Student: The target is the magnesium and cobalt transport protein CorA from Bacteroides, possibly a single domain of it: MEKENKILIFRTSITQRRDIKRIGELLAEFPQIDKWNVDFEDWEKILRIECRDISALEISEVLRNNHIFATELE

The starting binder is a nanobody: QLQLVESGGGLVQAGGSLRLSCTASGSTGLMGWFRQGPGKEREFVAVISRSGSRRYYVDSVKGRFTISRDNAKNTLYLQMNSLKSEDTAVYYCAASSSGSSALSYWGKGTRVTVSS

This is the structural model for those sequences.
């Protein structure tokens, strides 16, 4: 429950491979993010983020403010 | 505090099959499998939604591995077919609590060795 790395997984609204670069630039602002990946070939364009001490809401808000909509996979 | 216990690992010849299980001590949300091979970083294998309606796999296992779950038993499965030496790893179960989608609970792993 606490103090471990966690994996956040989002379905995204991206449509172009250049959007992956945009995501990378936005995520680079967070030292709490250790790794991330976008599976562009999947039709849901899954974003996986390995992180600690940052919430899915914080990440989704930064993406949304830059017109990238991300919803946690439930 | 959610606890996850993996089982089903072992030694198998290339081309063979294994089925991994992971039993959770309570209700879970998102669940998945990760693995760590010798000298490698932990990598994503597969993830399944709470309902089981959405499943996603890393490309290297597509068509060979199937993730599934039985919520009545709080159990996650990974059916691994057509095993390759590259699949040799410790396999870890991961889960979120039922009110979350953050994979933050981890099992201790089960070892899979694929021999040629």
């Amino acid at each position: 429950m606490e103090k471990e790395n966690k994996i956040l997984i989002f379905r995204t609204s991206i449509t172009q491979r250049r959007d992956i670069k945009r995501i990378g630039e936005l995520l680079a602002e967070f030292p709490q993010i250790d790794k991330w990946n976008v599976d562009f070939e999947d039709w849901e364009k899954i974003l996986r983020i390995e992180c600690r001490d940052i919430s899915a809401l914080e990440i989704s808000e930064v993406l949304r403010n830059n017109h990238i909509f991300a919803t946690e996979l439930e | 505090q959610l606890q996850l216990v993996e089982s089903g690992g072992g030694l198998v010849q290339a081309g063979g099959s294994l089925r991994l299980s992971c039993t959770a001590s309570g209700s879970t949300g998102l669940m998945g499998w990760f693995r760590q091979g010798p000298g490698k970083e932990r990598e994503f294998v597969a993830v399944i939604s709470r309902s089981g309606s959405r499943r996603y796999y890393v490309d290297s296992v597509k068509g060979r591995f199937t993730i599934s779950r039985d919520n009545a038993k709080n159990t996650l499965y990974l059916q691994m077919n057509s095993l390759k030496s590259e699949d040799t790893a410790v396999y870890y179960c991961a889960a979120s609590s039922s009110g979350s989608s953050a994979l933050s609970y981890w099992g201790k792993g089960t070892r899979v060795t694929v021999s040629s």

Where do they meet?

Tutor: On several target strands and their neighboring loops. Numbering runs sequentially along each chain, with no antibody scheme. The target's I7, I9 and L73 form a hydrophobic patch: binder F34, L103 and W106 cover I7, while L30 and V47 cover I9 and L73. Binder R54 and Y56 reach an acidic target loop spanning D39 to E44. All the complexes here are models, so structures and binding outcomes alike are predicted, not measured.

Student: What does L30→F/Y56→H/A102→G do to the starting design?

Tutor: It is predicted to diminish binding greatly. Originally, binder L30 lies on the hydrophobic patch, Y56 hydrogen-bonds to target D39, and A102 grazes the target strand around K6. The variant has no reliable placement, and no single mutation can be blamed. The start remains the reference, meaning the best design so far, on which each round builds.

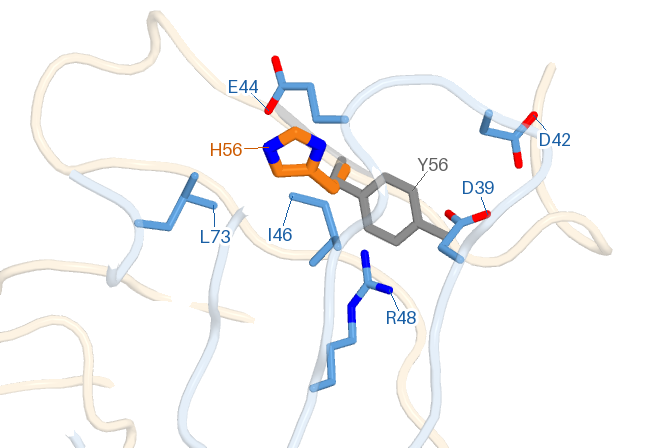
Binder Y56→H near target D39, D42, E44 and I46, with the old side chain gray, the new one orange and target residues blue. Dashes in these pictures mark polar contacts in a single prediction; the text counts only contacts that most of the models share.

Student: How about S49→Y/S101→T/L103→Y?

Tutor: The calculation strongly disfavors it. In the reference, binder S49 skims target E74, S101 hydrogen-bonds to the target's L73 backbone, and L103 lies against target I7. All three replacements are larger, so crowding is plausible, but there is no trustworthy pose to confirm it.

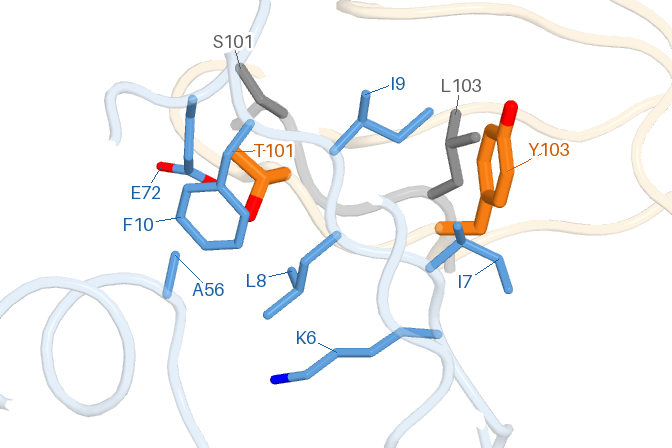
Binder S101→T/L103→Y laid onto the earlier pose, near target K6, I7, I9 and E72.

Student: And V47→L alone?

Tutor: The modelled interaction gets weaker. Binder V47 touches both target I9 and L73, whereas leucine keeps only I9. Binder R54 also loses L73, and S101 trades packing for a hydrogen bond with target E72. Both side chains are hydrophobic, so valine's compact shape probably fits better.

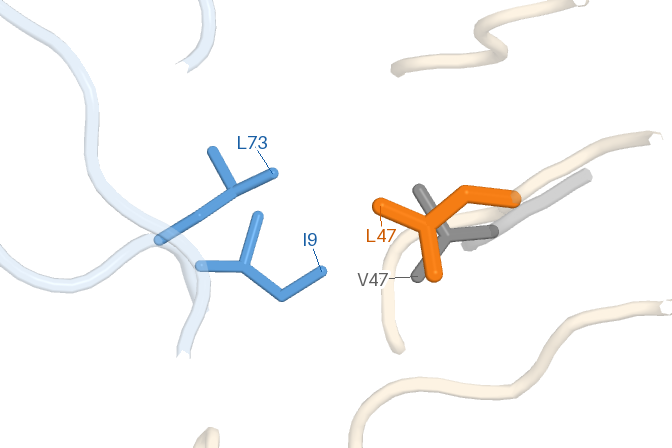
Binder V47→L beside target I9 and L73.

Student: What happens with R54→Q/S101→G/S104→T?

Tutor: Predicted binding is essentially unchanged, so the reference stays. Binder Q54 gives up arginine's salt bridge to target E44, but also escapes the like charge of target R11. Binder G101 loses the hydrogen bond to target L73, while T104 settles against target K6. Gains and losses may cancel.

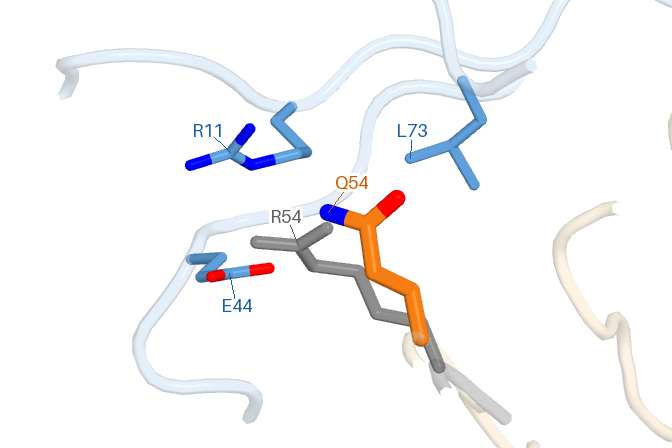
Binder R54→Q with target R11, E44 and L73.

Student: How does S49→V/Y56→W/Y105→F fare?

Tutor: It is heavily disfavored by the calculation. Tryptophan replaces the binder tyrosine bonded to target D39 with a bulkier ring lacking the hydroxyl, which might suit the acidic loop poorly. Binder S49 and Y105 only brush the target beforehand, but without a dependable complex their mutations cannot be cleared.

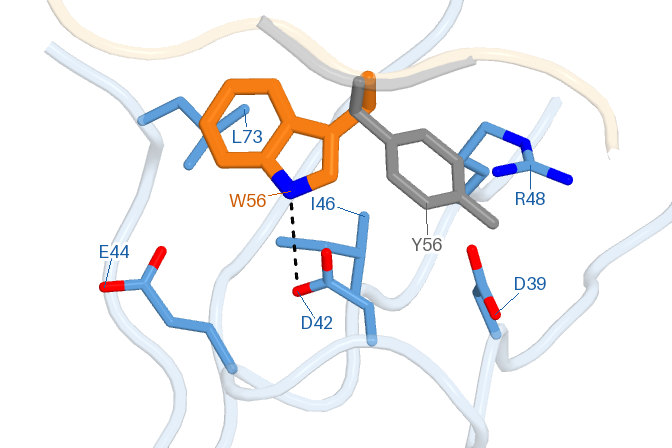
Binder Y56→W near target D39, D42, E44 and I46.

Student: What about S53→D?

Tutor: This is predicted to boost binding and becomes the reference. Neither serine nor aspartate holds a steady target contact here, but nearby binder R50 gains a backbone-to-backbone hydrogen bond with target E74. The benefit may be indirect, through the shape of this binder loop.

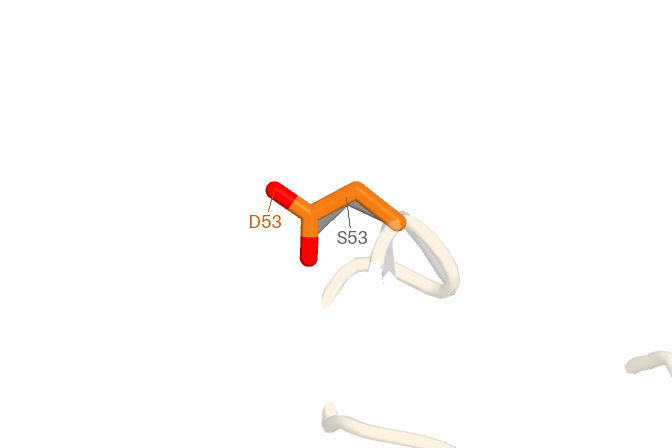
Binder S53→D, with no target residue close enough to draw.

Student: With D53 in place, what does R55→A do?

Tutor: The modelled interaction weakens. Binder position 55 has no persistent target contact before or after, yet binder V47 and R54 both lose their packing against target L73. Arginine may help position the residues that do make contact, and it stays.

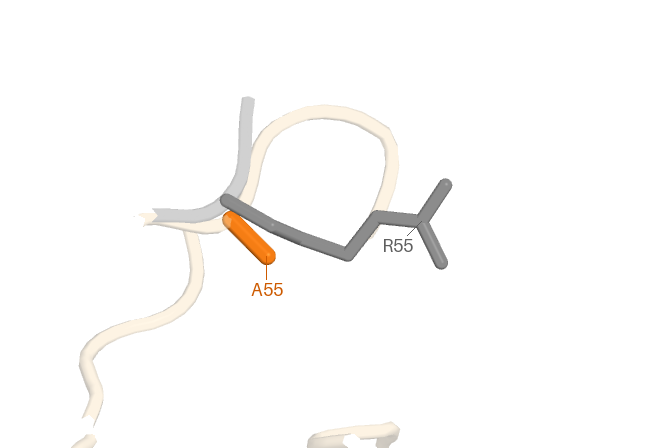
Binder R55→A, with no target residue within drawing range.

Student: And Y105→R?

Tutor: The calculation is indifferent. Binder Y105 has no lasting contact in this reference, while arginine forms a salt bridge with target E2. A charge pair so near the chain's end may be too mobile and exposed to add much. Tyrosine is kept.

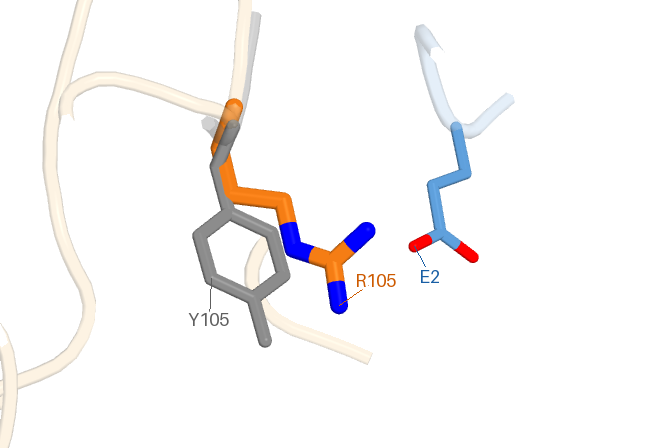
Binder Y105→R with target E2.

Student: What comes of A102→V?

Tutor: Predicted binding is sharply diminished. Binder A102 only grazes target K6, I7, L8 and E72, while valine presses against K6 and L8. Binder R42 gains a backbone hydrogen bond to target K35, but binder R50 and K62 lose their links to target E74 and D42, respectively. The extra bulk seems to shift the binder, so closer local packing need not help.

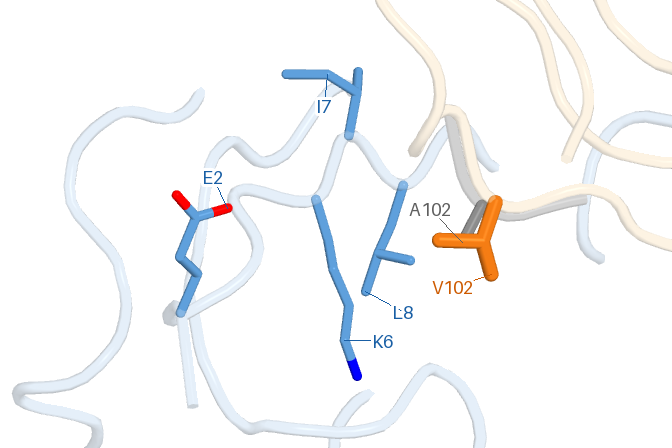
Binder A102→V beside target E2, K6, I7 and L8.

Student: How does the round with L30→N/Y56→H/S97→E go?

Tutor: It is favored by the calculation, and all three mutations enter the reference. Binder N30 gives up target I9 but keeps L73 and hydrogen-bonds to its backbone. Binder Y56, by now bonded to target E44, becomes a histidine that hydrogen-bonds to D42, W43 and E44, suggesting that a compact polar ring suits this loop. Binder position 97 makes no steady contact either way.

The credit cannot be divided. Y56→H also appears in the disfavored first round, so its context evidently matters.

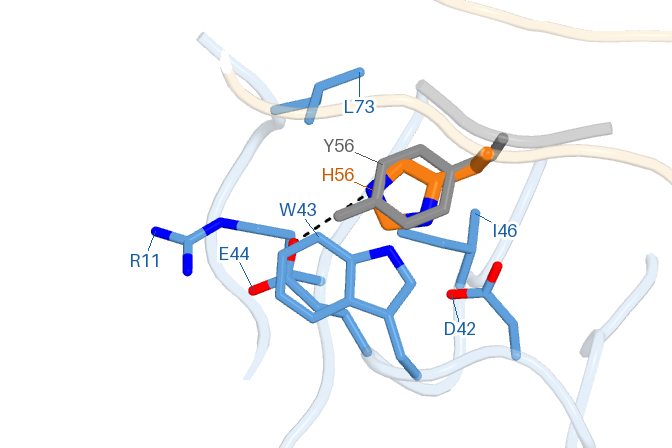
Binder Y56→H among target D42, W43, E44 and I46.

Student: What does L103→N do?

Tutor: The modelled interaction gets much weaker. Binder L103 pairs its backbone with target I7 and rests against I9, whereas the variant cannot be placed with confidence. Asparagine could make the same backbone bond, so the likely trouble is a polar amide on a hydrophobic patch.

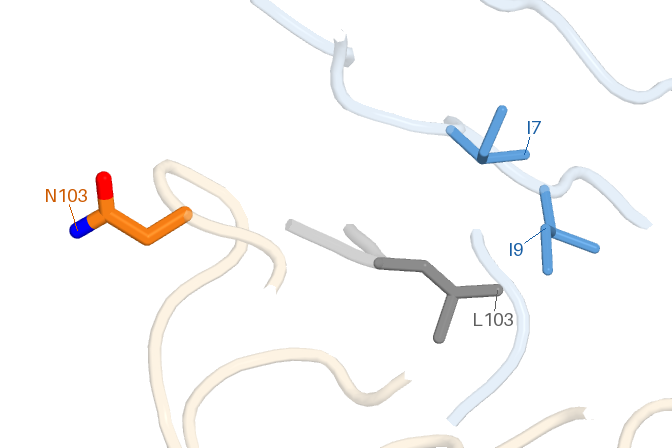
Binder L103→N laid onto the earlier pose, beside target I7 and I9.

Student: And A102→K?

Tutor: The calculation disfavors it by a wide margin. Binder A102 now sits against target K6. Lysine would add length and a like charge there, though with no reliable pose that remains an inference. The result for uncharged valine suggests size alone could be enough.

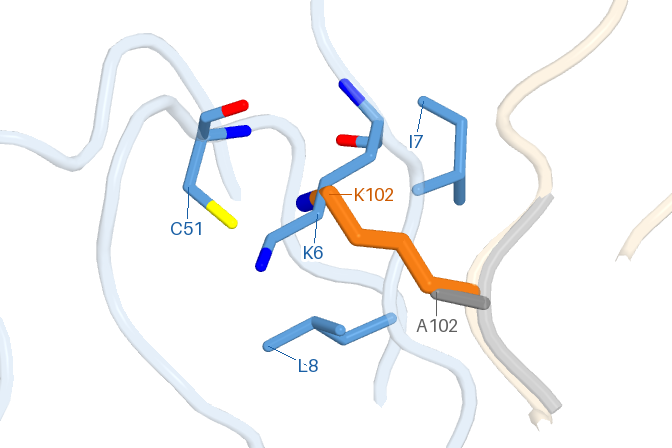
Binder A102→K laid onto the earlier pose, near target K6, I7, L8 and C51.

Student: What about H56→T?

Tutor: It is predicted to diminish binding severely. Binder H56 bonds to the acidic loop and also packs against target I46. Threonine is polar too, but probably too short to span those partners, and no convincing complex emerges.

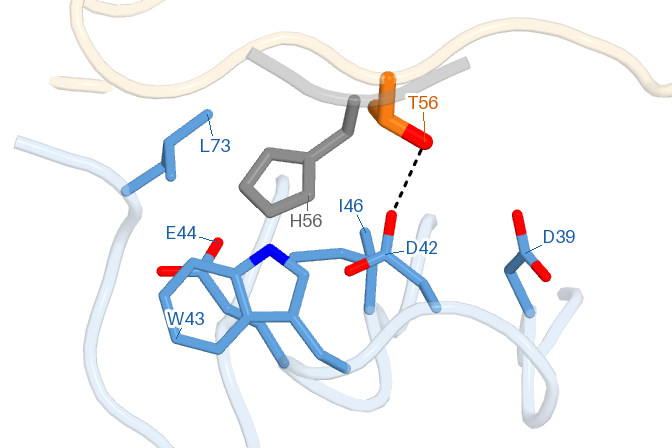
Binder H56→T near target D42, W43, E44 and I46.

Student: How does R54→K turn out?

Tutor: The modelled interaction is far weaker. Binder R54 forms a salt bridge with target E44 and lies against R11, W43 and L73. Lysine keeps the charge yet finds no dependable pose, so arginine's broad, flat end may matter. Glutamine is tolerated in the earlier triple mutation, however, so any need for arginine may depend on the surrounding sequence.

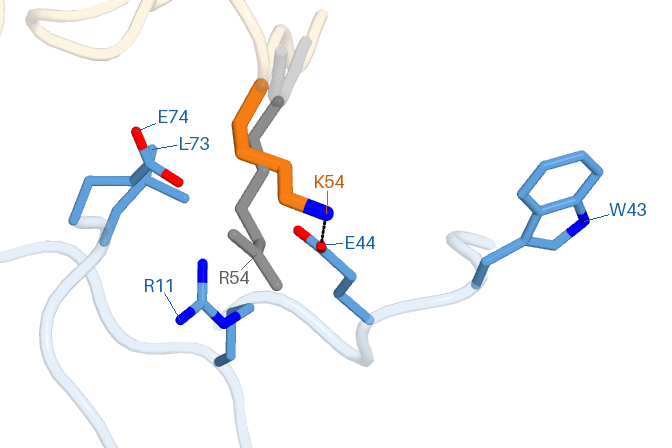
Binder R54→K with target R11, W43, E44 and L73.

Student: And S104→R?

Tutor: It is predicted to boost binding and is carried into the reference. Binder S104 hardly reaches target K6, whereas arginine packs against it, bringing two positive charges close. Contact between the long side chains may outweigh the repulsion, but the contacts do not fully explain the gain.

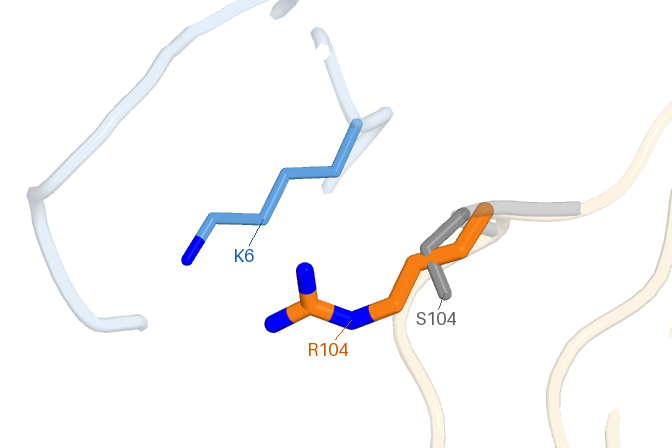
Binder S104→R beside target K6.

Student: What happens with N30→M?

Tutor: The calculation strongly disfavors it. Methionine touches target I9 and L73, as the original leucine does, but loses asparagine's hydrogen bond to the L73 backbone. Binder S49 also loses target L73, and binder L103 loses target I9. Here a polar anchor seems worth more than added hydrophobic surface.

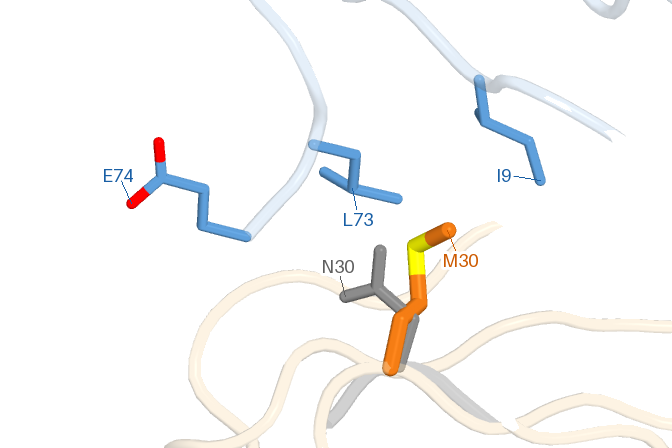
Binder N30→M near target I9, L73 and E74.

Student: How about A102→L?

Tutor: Predicted binding falls steeply. Where binder A102 fits against target K6, leucine yields no credible placement. Together with valine and lysine, it suggests there is little room beside this strand.

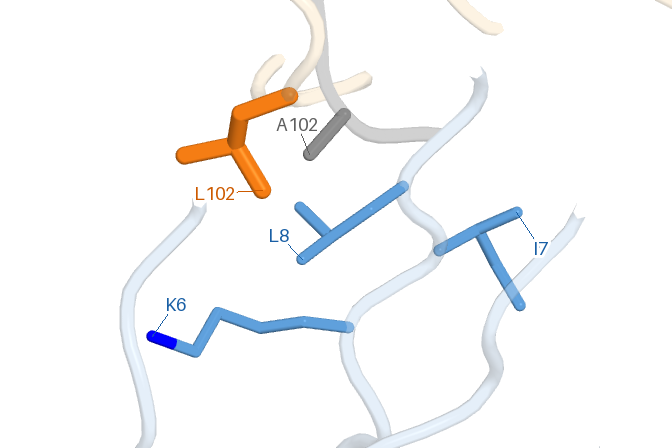
Binder A102→L beside target K6, I7 and L8.

Student: Which design is best overall?

Tutor: The one carrying L30→N/S53→D/Y56→H/S97→E/S104→R, predicted to bind far better than the start, with a confidently modelled interface: QLQLVESGGGLVQAGGSLRLSCTASGSTGNMGWFRQGPGKEREFVAVISRSGDRRHYVDSVKGRFTISRDNAKNTLYLQMNSLKSEDTAVYYCAASESGSSALRYWGKGTRVTVSS

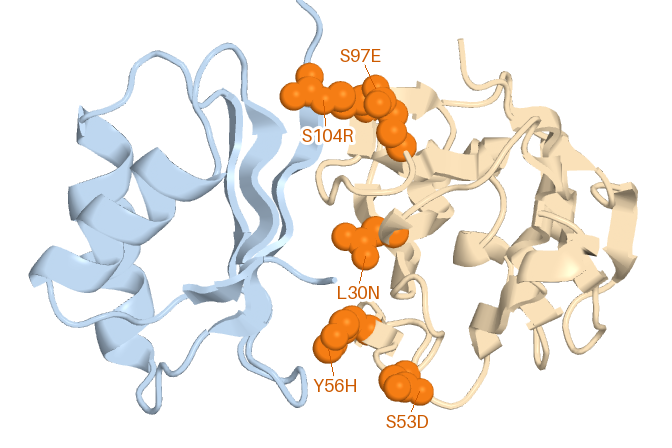
The whole final complex, with the target pale blue, the binder pale orange and side chains that differ from the start as orange spheres.

Student: So what does this target want from a binder?

Tutor: The predictions favor hydrophobic cover for target I7, I9 and L73, supplied by binder F34, V47, L103 and W106, with L103 also pairing along the target's backbone. Around that they favor well-placed polar groups: binder N30 bonding to the backbone of target L73, and binder H56 and R54 engaging the acidic loop. Binder position 102 does best as a small alanine, while 104 benefits from a long arginine alongside target K6. Binder D53 and R55 appear to help largely indirectly.

On the binder, the predictions argue against bulk at 102, asparagine at 103, leucine at 47, methionine at 30, threonine at 56 and lysine at 54. They seem to reward fit more than simple charge matching, since a new salt bridge at the edge brings no predicted gain.